# Nanobody interface with an Actinospica anti-sigma factor antagonist

Target, the anti-sigma factor antagonist from Actinospica: MTPLEVQVDRDRPQAAVVTVRGEIDLTSAPRLREALIPAVEQGTTVLELSGVDFCDSSGLRVLVEAGHTARDGATSLRLAAVSPAVMQVLELVSAVEFFAMFPDVETALKD

Starting nanobody (VHH): DVQLVESGGGLVQPGGSLRLSCAASESIADDFLDAWYRQGPGEQRELVAVIFDDGLTLYADSVKGRFTISRDNAKNMVYLLMSNLRPEDTAVYYCNRDFEEPWGQGTQVTVSS

This is the structural model for those sequences.
């Protein structure tokens, strides 16, 4: 069993970088939400998802909420290195175009 | 074992309105989300609207401002209110629970003069 690990890096003033590893499901999604929503409320946020091995509708809900929160607050949510597990959920529900996606954190931070 | 039955489709003129209904054979109160999709001729199925258990909604840009998803837990119903319909809204509309199988038969919406 791999617990969800969420790390927030605010070393750069222009954006927070949120890195997620493990499985996003009903049990773990609140941990992601507690880190991600405050970051998006404060400013531009890059969400690094390369380490996500599983994502279900609970994970999708957090992503949608974060994207909506960013738009309401005139900040930005940027997804970096979206793993196959997350991409599969986004593709299944035809939601890929709702998110700004980048191949890595470096690219997401440049714009 | 859960059955989904879409209804309310039909032929309508541009600018018209329809309300689609999705009846579930068991309670929807525990669904994390319910969604409407559509599939036009020769096209892939696309997401139209989502409603989550806390009321958060998501709409495709092509329907935002014109369509409203809602749910009625007491009646086990999910609705899609469609207004100001356009010919490009012509499709078979499907409802879905939690992004899981099975899909229903769908209900045809045709917008034509």
């Amino acid at each position: 069993m791999t617990p969800l690990e969420v790390q927030v890096d605010r070393d750069r003033p222009q954006a927070a970088v949120v890195t997620v590893r493990g499985e996003i499901d009903l049990t773990s999604a609140p941990r992601l939400r507690e880190a991600l929503i405050p970051a998006v409320e404060q400013g531009t946020t890059v969400l690094e998802l390369s380490g996500v091995d599983f994502c279900d509708s609970s994970g999708l809900r957090v992503l949608v909420e974060a994207g909506h929160t960013a738009r309401d607050g005139a900040t930005s949510l940027r997804l970096a290195a979206v793993s196959p597990a997350v991409m599969q959920v986004l593709e299944l529900v035809s939601a890929v175009e709702f998110f700004a996606m980048f191949p890595d954190v470096e690219t997401a931070l440049k714009d | 074992d859960v059955q989904l039955v879409e209804s309310g489709g039909g032929l309508v003129q541009p600018g018209g309105s329809l309300r689609l209904s999705c009846a579930a054979s068991e309670s929807i109160a525990d669904d994390f989300l319910d969604a409407w999709y559509r599939q036009g001729p020769g096209e892939q199925r696309e997401l139209v609207a989502v409603i989550f258990d806390d009321g958060l909604t998501l709409y495709a840009d092509s329907v935002k401002g014109r369509f409203t998803i809602s749910r009625d837990n007491a009646k086990n119903m999910v609705y899609l209110l469609m207004s100001n319909l356009r010919p490009e809204d012509t499709a078979v509309y499907y409802c879905n629970r939690d992004f899981e199988e099975p899909w229903g038969q769908g209900t045809q919406v045709t917008v034509s003069s």

The site is mostly helical. Target Leu60, Val64, Val93 and Phe98 offer hydrophobic surface, alongside polar Ser57, Arg61, Glu65 and His68. The nanobody meets it with its CDR loops and framework residues Tyr37 and Leu47. Numbering is sequential along each chain and follows no antibody scheme.

All structures and outcomes here are predictions from models, untested by experiment. Each mutant is made from and compared with the reference, the best design so far, which is initially the starting nanobody.

## CDR2 and CDR3 on the hydrophobic surface

Leu58Ile, in CDR2, is predicted to bind about as well as the reference. Leucine rests against target Val64 and Phe98, whereas isoleucine keeps only Phe98. This position's contact with Val64 therefore seems dispensable. Leu58 stays.

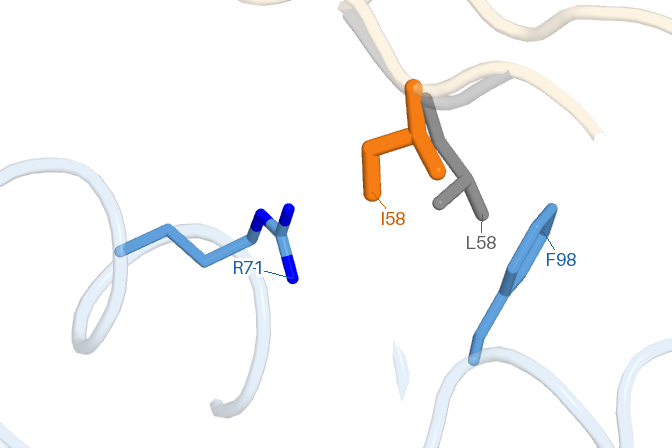
Leu58Ile near target Arg71 and Phe98, with the old binder overlaid on the new pose (old side chain gray, new orange, target residues blue). Here and below, any dashes link polar atoms that lie close in one sampled model; the text follows the consensus of the predictions, so the two can differ.

Phe99Trp, in CDR3, leaves the modelled interface about as good as before and is not kept. The larger ring retains target Leu60 and trades Val93 for Val64, while binder Phe32 gains contact with target Arg61. These changes may roughly cancel.

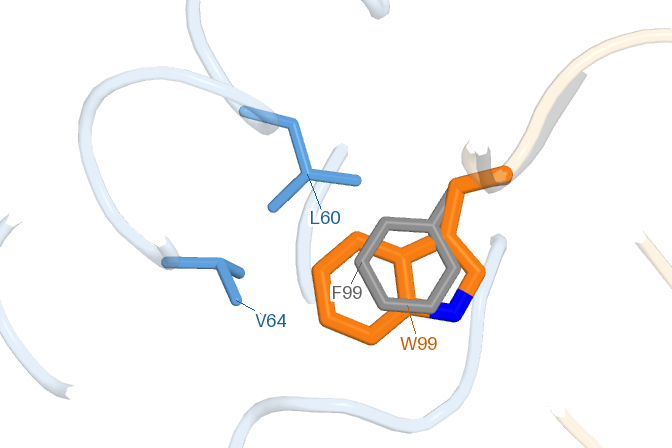
Phe99Trp beside target Leu60 and Val64, with the old binder overlaid on the new pose.

## Around target Arg61 and Ser57

With Phe52Asp in CDR2, predicted binding is essentially unchanged. Aromatic packing against target Arg61 and Val64 gives way to a salt bridge with Arg61. The pose also shifts, bringing binder Leu33 against target Leu60 and Arg61, and binder Leu47 against target Ala95. The new contacts may compensate for the lost ring, but the reference keeps Phe52.

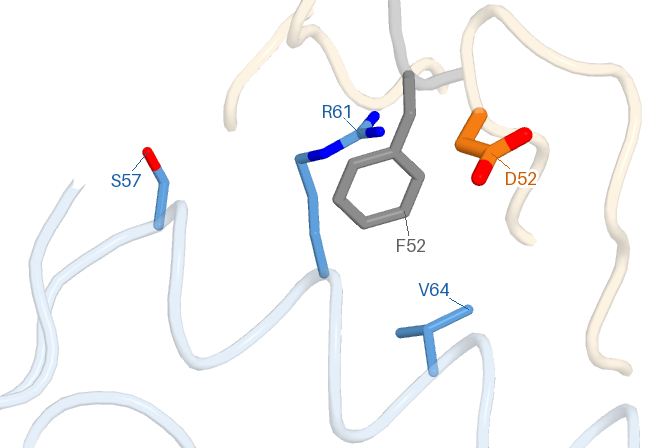
Phe52Asp with target Ser57, Arg61 and Val64.

The neighbouring mutant, Asp53Gln, is predicted to bind far better and becomes the reference. Aspartate forms a salt bridge with target Arg61, while glutamine has no lasting target contact. Elsewhere, binder Phe52 gains target Leu60, binder Leu56 gains target Arg61, and binder Phe99 switches from target Leu60 to Leu92. Releasing the bridge may let CDR2 pack more favorably, and a salt bridge does not always repay the cost of stripping water from its charges.

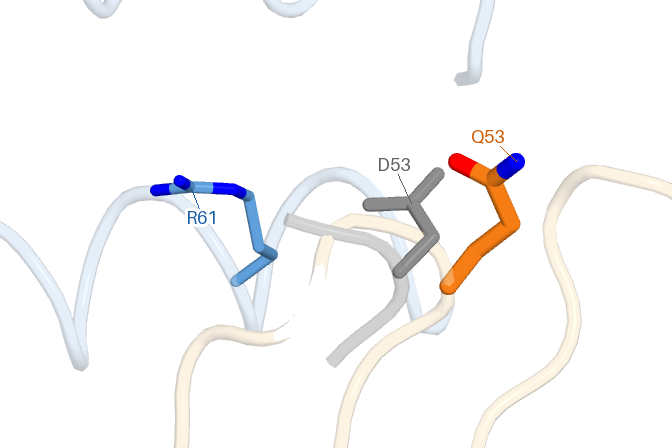
Asp53Gln beside target Arg61.

Leu33Ile, in CDR1, improves the modelled interface and is carried forward. Leucine lies against target Ser57, which isoleucine only grazes, and binder Phe99 returns from target Leu92 to Leu60. The β-branched side chain may suit the loop's shape, though the contacts give no clear explanation.

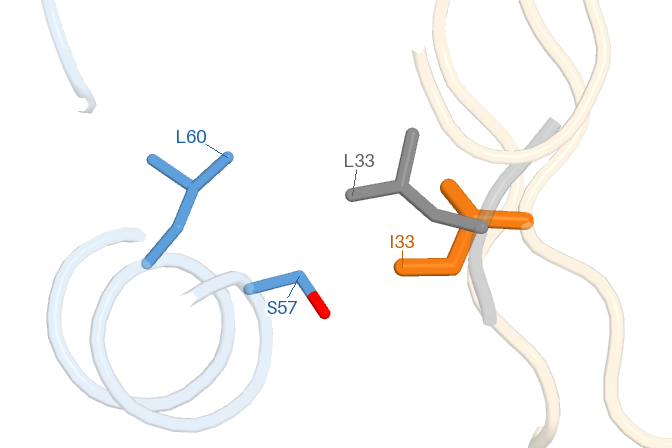
Leu33Ile with target Ser57 and Leu60.

## Around target Val64, Val93 and Phe98

With Leu58Asn in CDR2, the modelled interface deteriorates sharply, so Leu58 stays. Leucine covers target Val64 and Phe98, but the mutant cannot be placed reliably on the target. Since isoleucine is tolerated, the likely problem is a polar amide facing surface that offers it no hydrogen bonds.

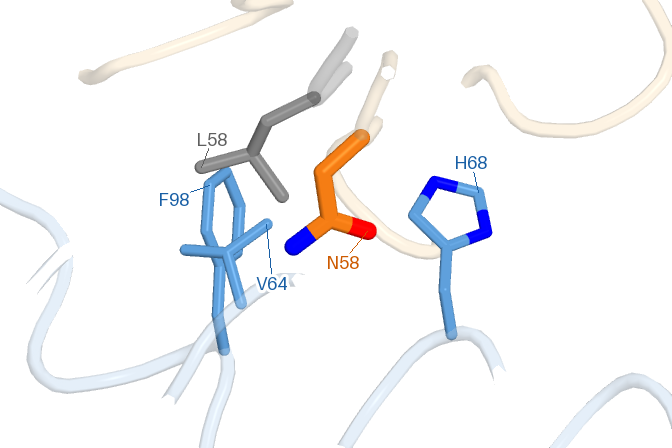
Leu58Asn with target Val64, His68 and Phe98.

The double mutant Leu56Ile (CDR2) and Phe99Leu (CDR3) is predicted to bind much worse and is dropped. In the reference, binder Leu56 spans target Arg61, Val64, Glu65 and His68, and binder Phe99 meets target Leu60 and Val93. The mutant has no dependable binding geometry. Both replacements are hydrophobic, which suggests a problem of shape, although neither can be blamed individually.

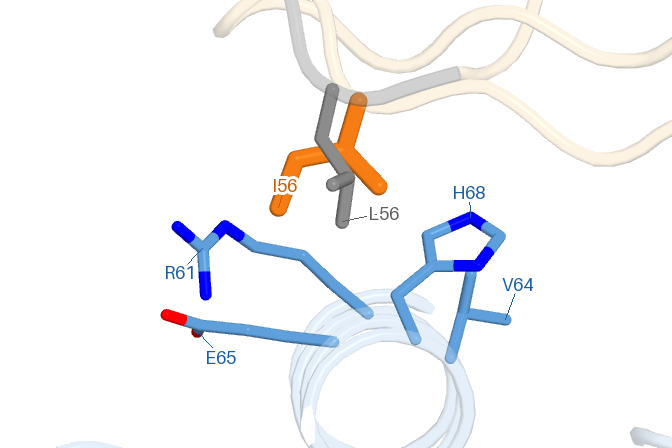
Leu56Ile with target Arg61, Val64, Glu65 and His68.

Tyr59Phe, in CDR2, makes no appreciable difference to predicted binding and is not adopted. Either ring only brushes target Phe98, so the tyrosine hydroxyl appears to contribute little.

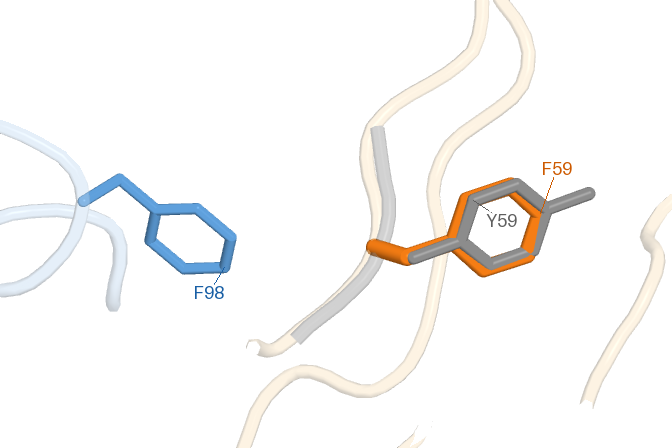
Tyr59Phe near target Phe98.

Together, Phe32Met (CDR1) and Phe99Gly (CDR3) improve the modelled interface, and both enter the reference. Binder position 32 has no persistent target contact before or after. Glycine gives up the ring's packing against target Leu60 and Val93 and merely skims Leu92 and Val93.

In CDR1, Asp30 now meets target Leu26 and Ile33 meets target Val93, although Asp31 comes near the similarly charged target Asp56. Removing bulk may let this loop settle against the target, but the effects of the two substitutions cannot be separated.

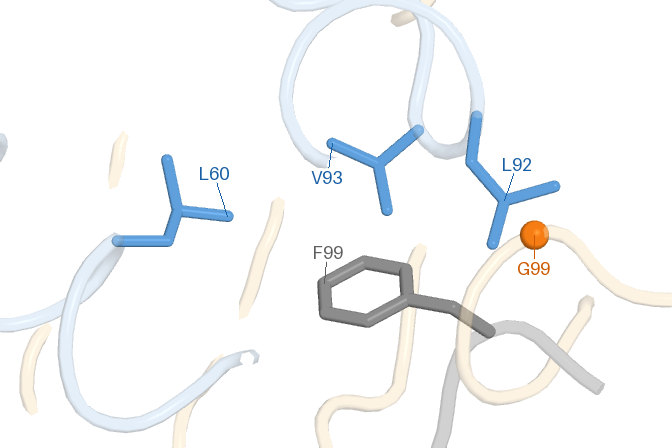
Phe99Gly with target Leu60, Leu92 and Val93.

## Along the target helix from Ser57 to His68

Combining Asp54Ser and Leu56Gly in CDR2 makes the modelled interface deteriorate severely, and neither is kept. The pair removes the carboxylate that forms a salt bridge with target Arg61 and the side chain that lies across Arg61, Val64 and Glu65. No reliable pose emerges. Either loss could be responsible, as could the added flexibility of glycine.

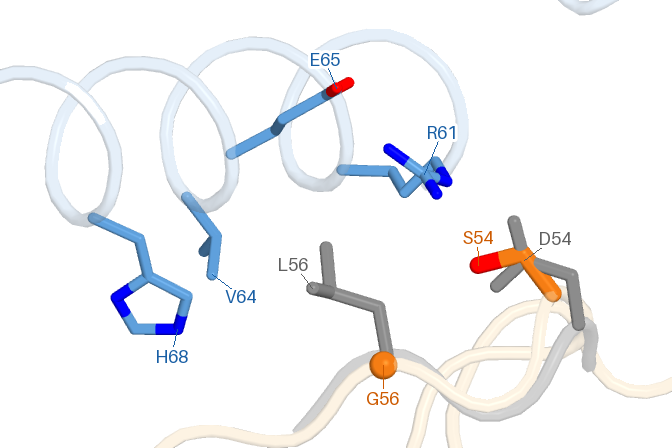
Leu56Gly and Asp54Ser overlaid on the earlier design's pose, with target Arg61, Val64, Glu65 and His68.

A mutant carrying Asp31Met (CDR1) and Phe52Tyr (CDR2) is predicted to bind far worse and is set aside. Methionine removes a negative charge near target Asp56, which might be expected to help. Tyrosine adds a hydroxyl to the ring seated against target Leu60, Arg61 and Val64, where it may be hard to accommodate. With two substitutions and no trustworthy pose, the cause remains open.

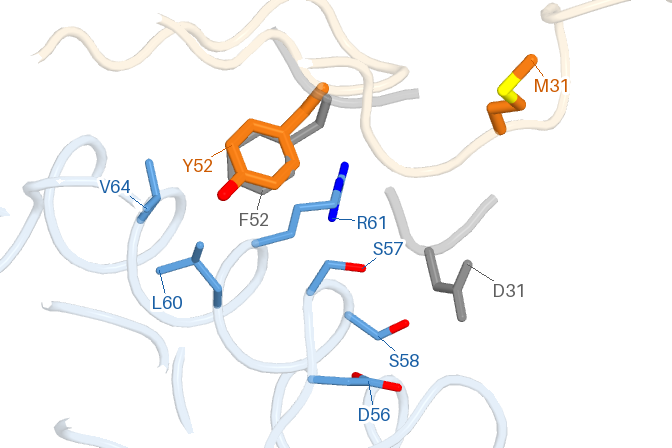
Phe52Tyr and Asp31Met with target Asp56, Ser57, Ser58, Leu60, Arg61 and Val64.

Leu56Asp on its own is predicted to bind much worse, leaving the reference as it is. Leucine's packing against target Arg61, Val64 and Glu65 is replaced by an uncertain placement of the whole nanobody. A short, charged side chain probably covers Val64 poorly and may be repelled by Glu65, despite the nearby arginine.

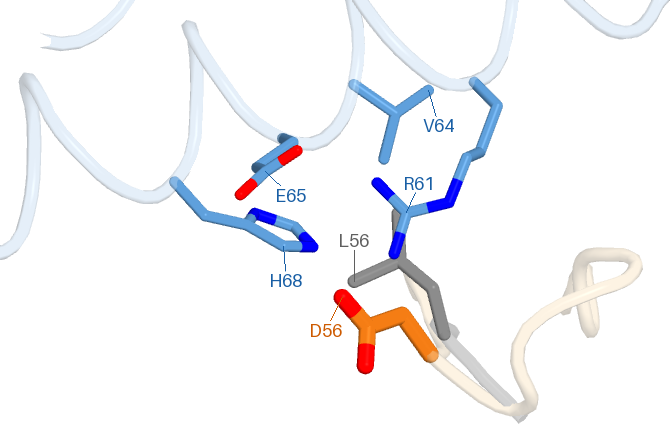
Leu56Asp overlaid on the earlier design's pose, with target Arg61, Val64, Glu65 and His68.

## The base of CDR2 and neighbouring CDR1

Val50Leu, at the base of CDR2, is predicted to bind better and joins the reference. Valine makes no consistent contact, while the longer leucine just reaches target Val93. Binder Ile33 moves from target Val93 to Ser57, and binder Asp30 loses target Leu26. Leucine may fill space more effectively, but so light a contact does not fully explain the gain.

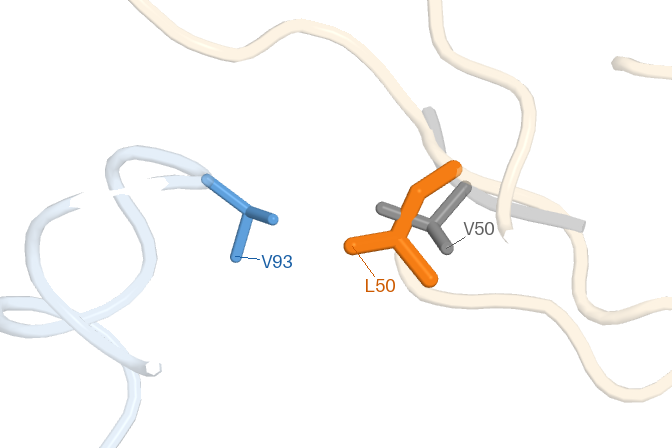
Val50Leu near target Val93.

The modelled interface neither improves nor deteriorates noticeably with Phe52Trp, and Phe52 remains. Tryptophan preserves the packing against target Leu60, Arg61 and Val64 and adds a hydrogen bond to the Ser57 backbone. Binder Asp30 regains target Leu26 and binder Leu50 settles against target Val93, but binder Leu56 loses target His68. The added contacts bring no clear net benefit.

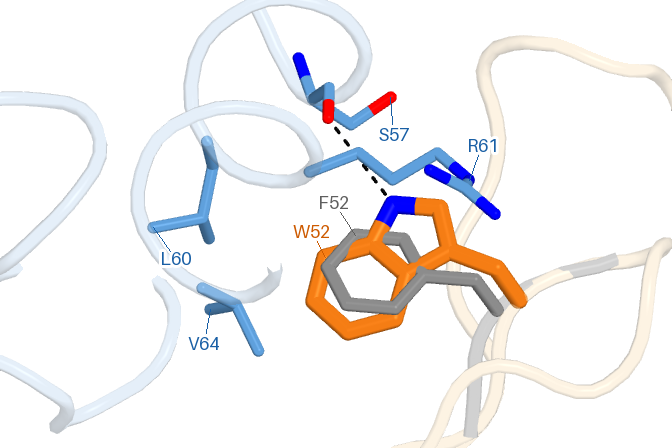
Phe52Trp with target Ser57, Leu60, Arg61 and Val64.

Asp31Ala, in CDR1, is predicted to bind much like the reference and is not retained. Asp31 has a backbone hydrogen bond with target Ser57, whereas alanine holds no stable contact, and binder Leu56 again loses target His68. Neither interaction appears essential.

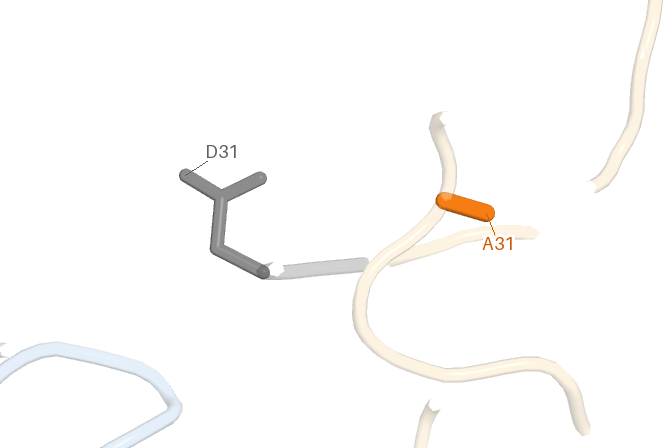
Asp31Ala, with the old binder overlaid on the new pose and no target residue close enough to draw.

## CDR2 position 56

With Leu56Thr, the modelled interface deteriorates, so leucine stays. Threonine keeps contact with target Arg61 and hydrogen-bonds to it, but no longer reaches Val64, Glu65 or His68. Binder Glu100 also gains contact with target Leu92. These additions apparently cannot replace leucine's coverage of the helix.

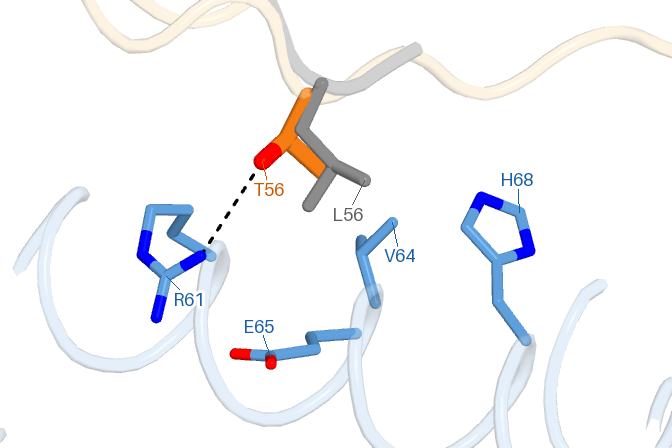
Leu56Thr with target Arg61, Val64, Glu65 and His68.

Leu56Ala is predicted to bind worse and is not kept. Alanine touches only target Arg61, leaving the rest of leucine's footprint. Because alanine is nonpolar, the result suggests that this position needs reach as well as hydrophobicity.

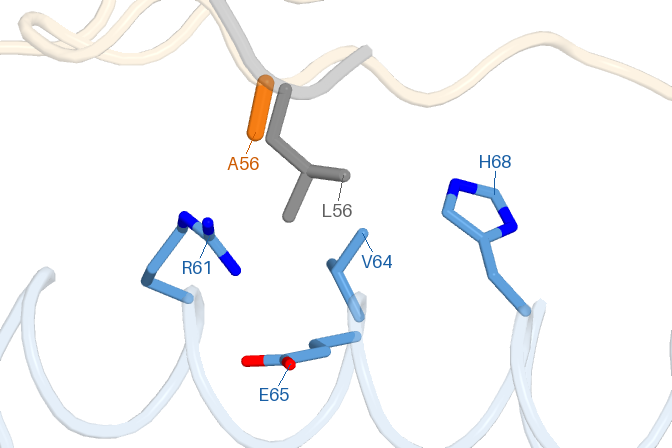
Leu56Ala with target Arg61, Val64, Glu65 and His68.

## The whole interface

The best design carries Phe32Met, Leu33Ile, Val50Leu, Asp53Gln and Phe99Gly. It is predicted to bind far better than the starting nanobody, and its interface is modelled with confidence.

Final sequence: DVQLVESGGGLVQPGGSLRLSCAASESIADDMIDAWYRQGPGEQRELVALIFQDGLTLYADSVKGRFTISRDNAKNMVYLLMSNLRPEDTAVYYCNRDGEEPWGQGTQVTVSS

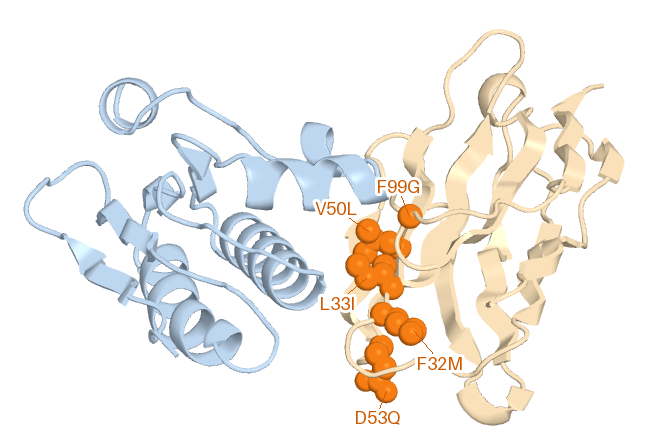
The final complex, with the target pale blue, the binder pale orange and side chains that differ from the start as orange spheres.

The predictions favor a binder whose CDR2 lays hydrophobic side chains around target Val64. Binder position 56 does best with leucine, spanning target Arg61, Val64, Glu65 and His68. Position 58 suits leucine or isoleucine against target Phe98. Position 52 accepts phenylalanine or tryptophan over target Leu60, Arg61 and Val64, although the starting design also tolerates aspartate in a shifted pose.

In the framework, Tyr37 packs against target Val93 and hydrogen-bonds to its backbone, Leu47 covers target Ser94, Ala95 and Phe98, and Ala60 also meets Phe98. Binder Asp54 supplies the salt bridge to target Arg61. None of these is varied alone, so their importance is inferred from contacts.

Around this core, the models prefer glutamine to aspartate at binder position 53, isoleucine at 33, leucine at 50, and Met32 with Gly99 as a pair. They argue against small or acidic side chains at 56, a polar amide at 58, and the combinations Leu56Ile with Phe99Leu and Asp31Met with Phe52Tyr.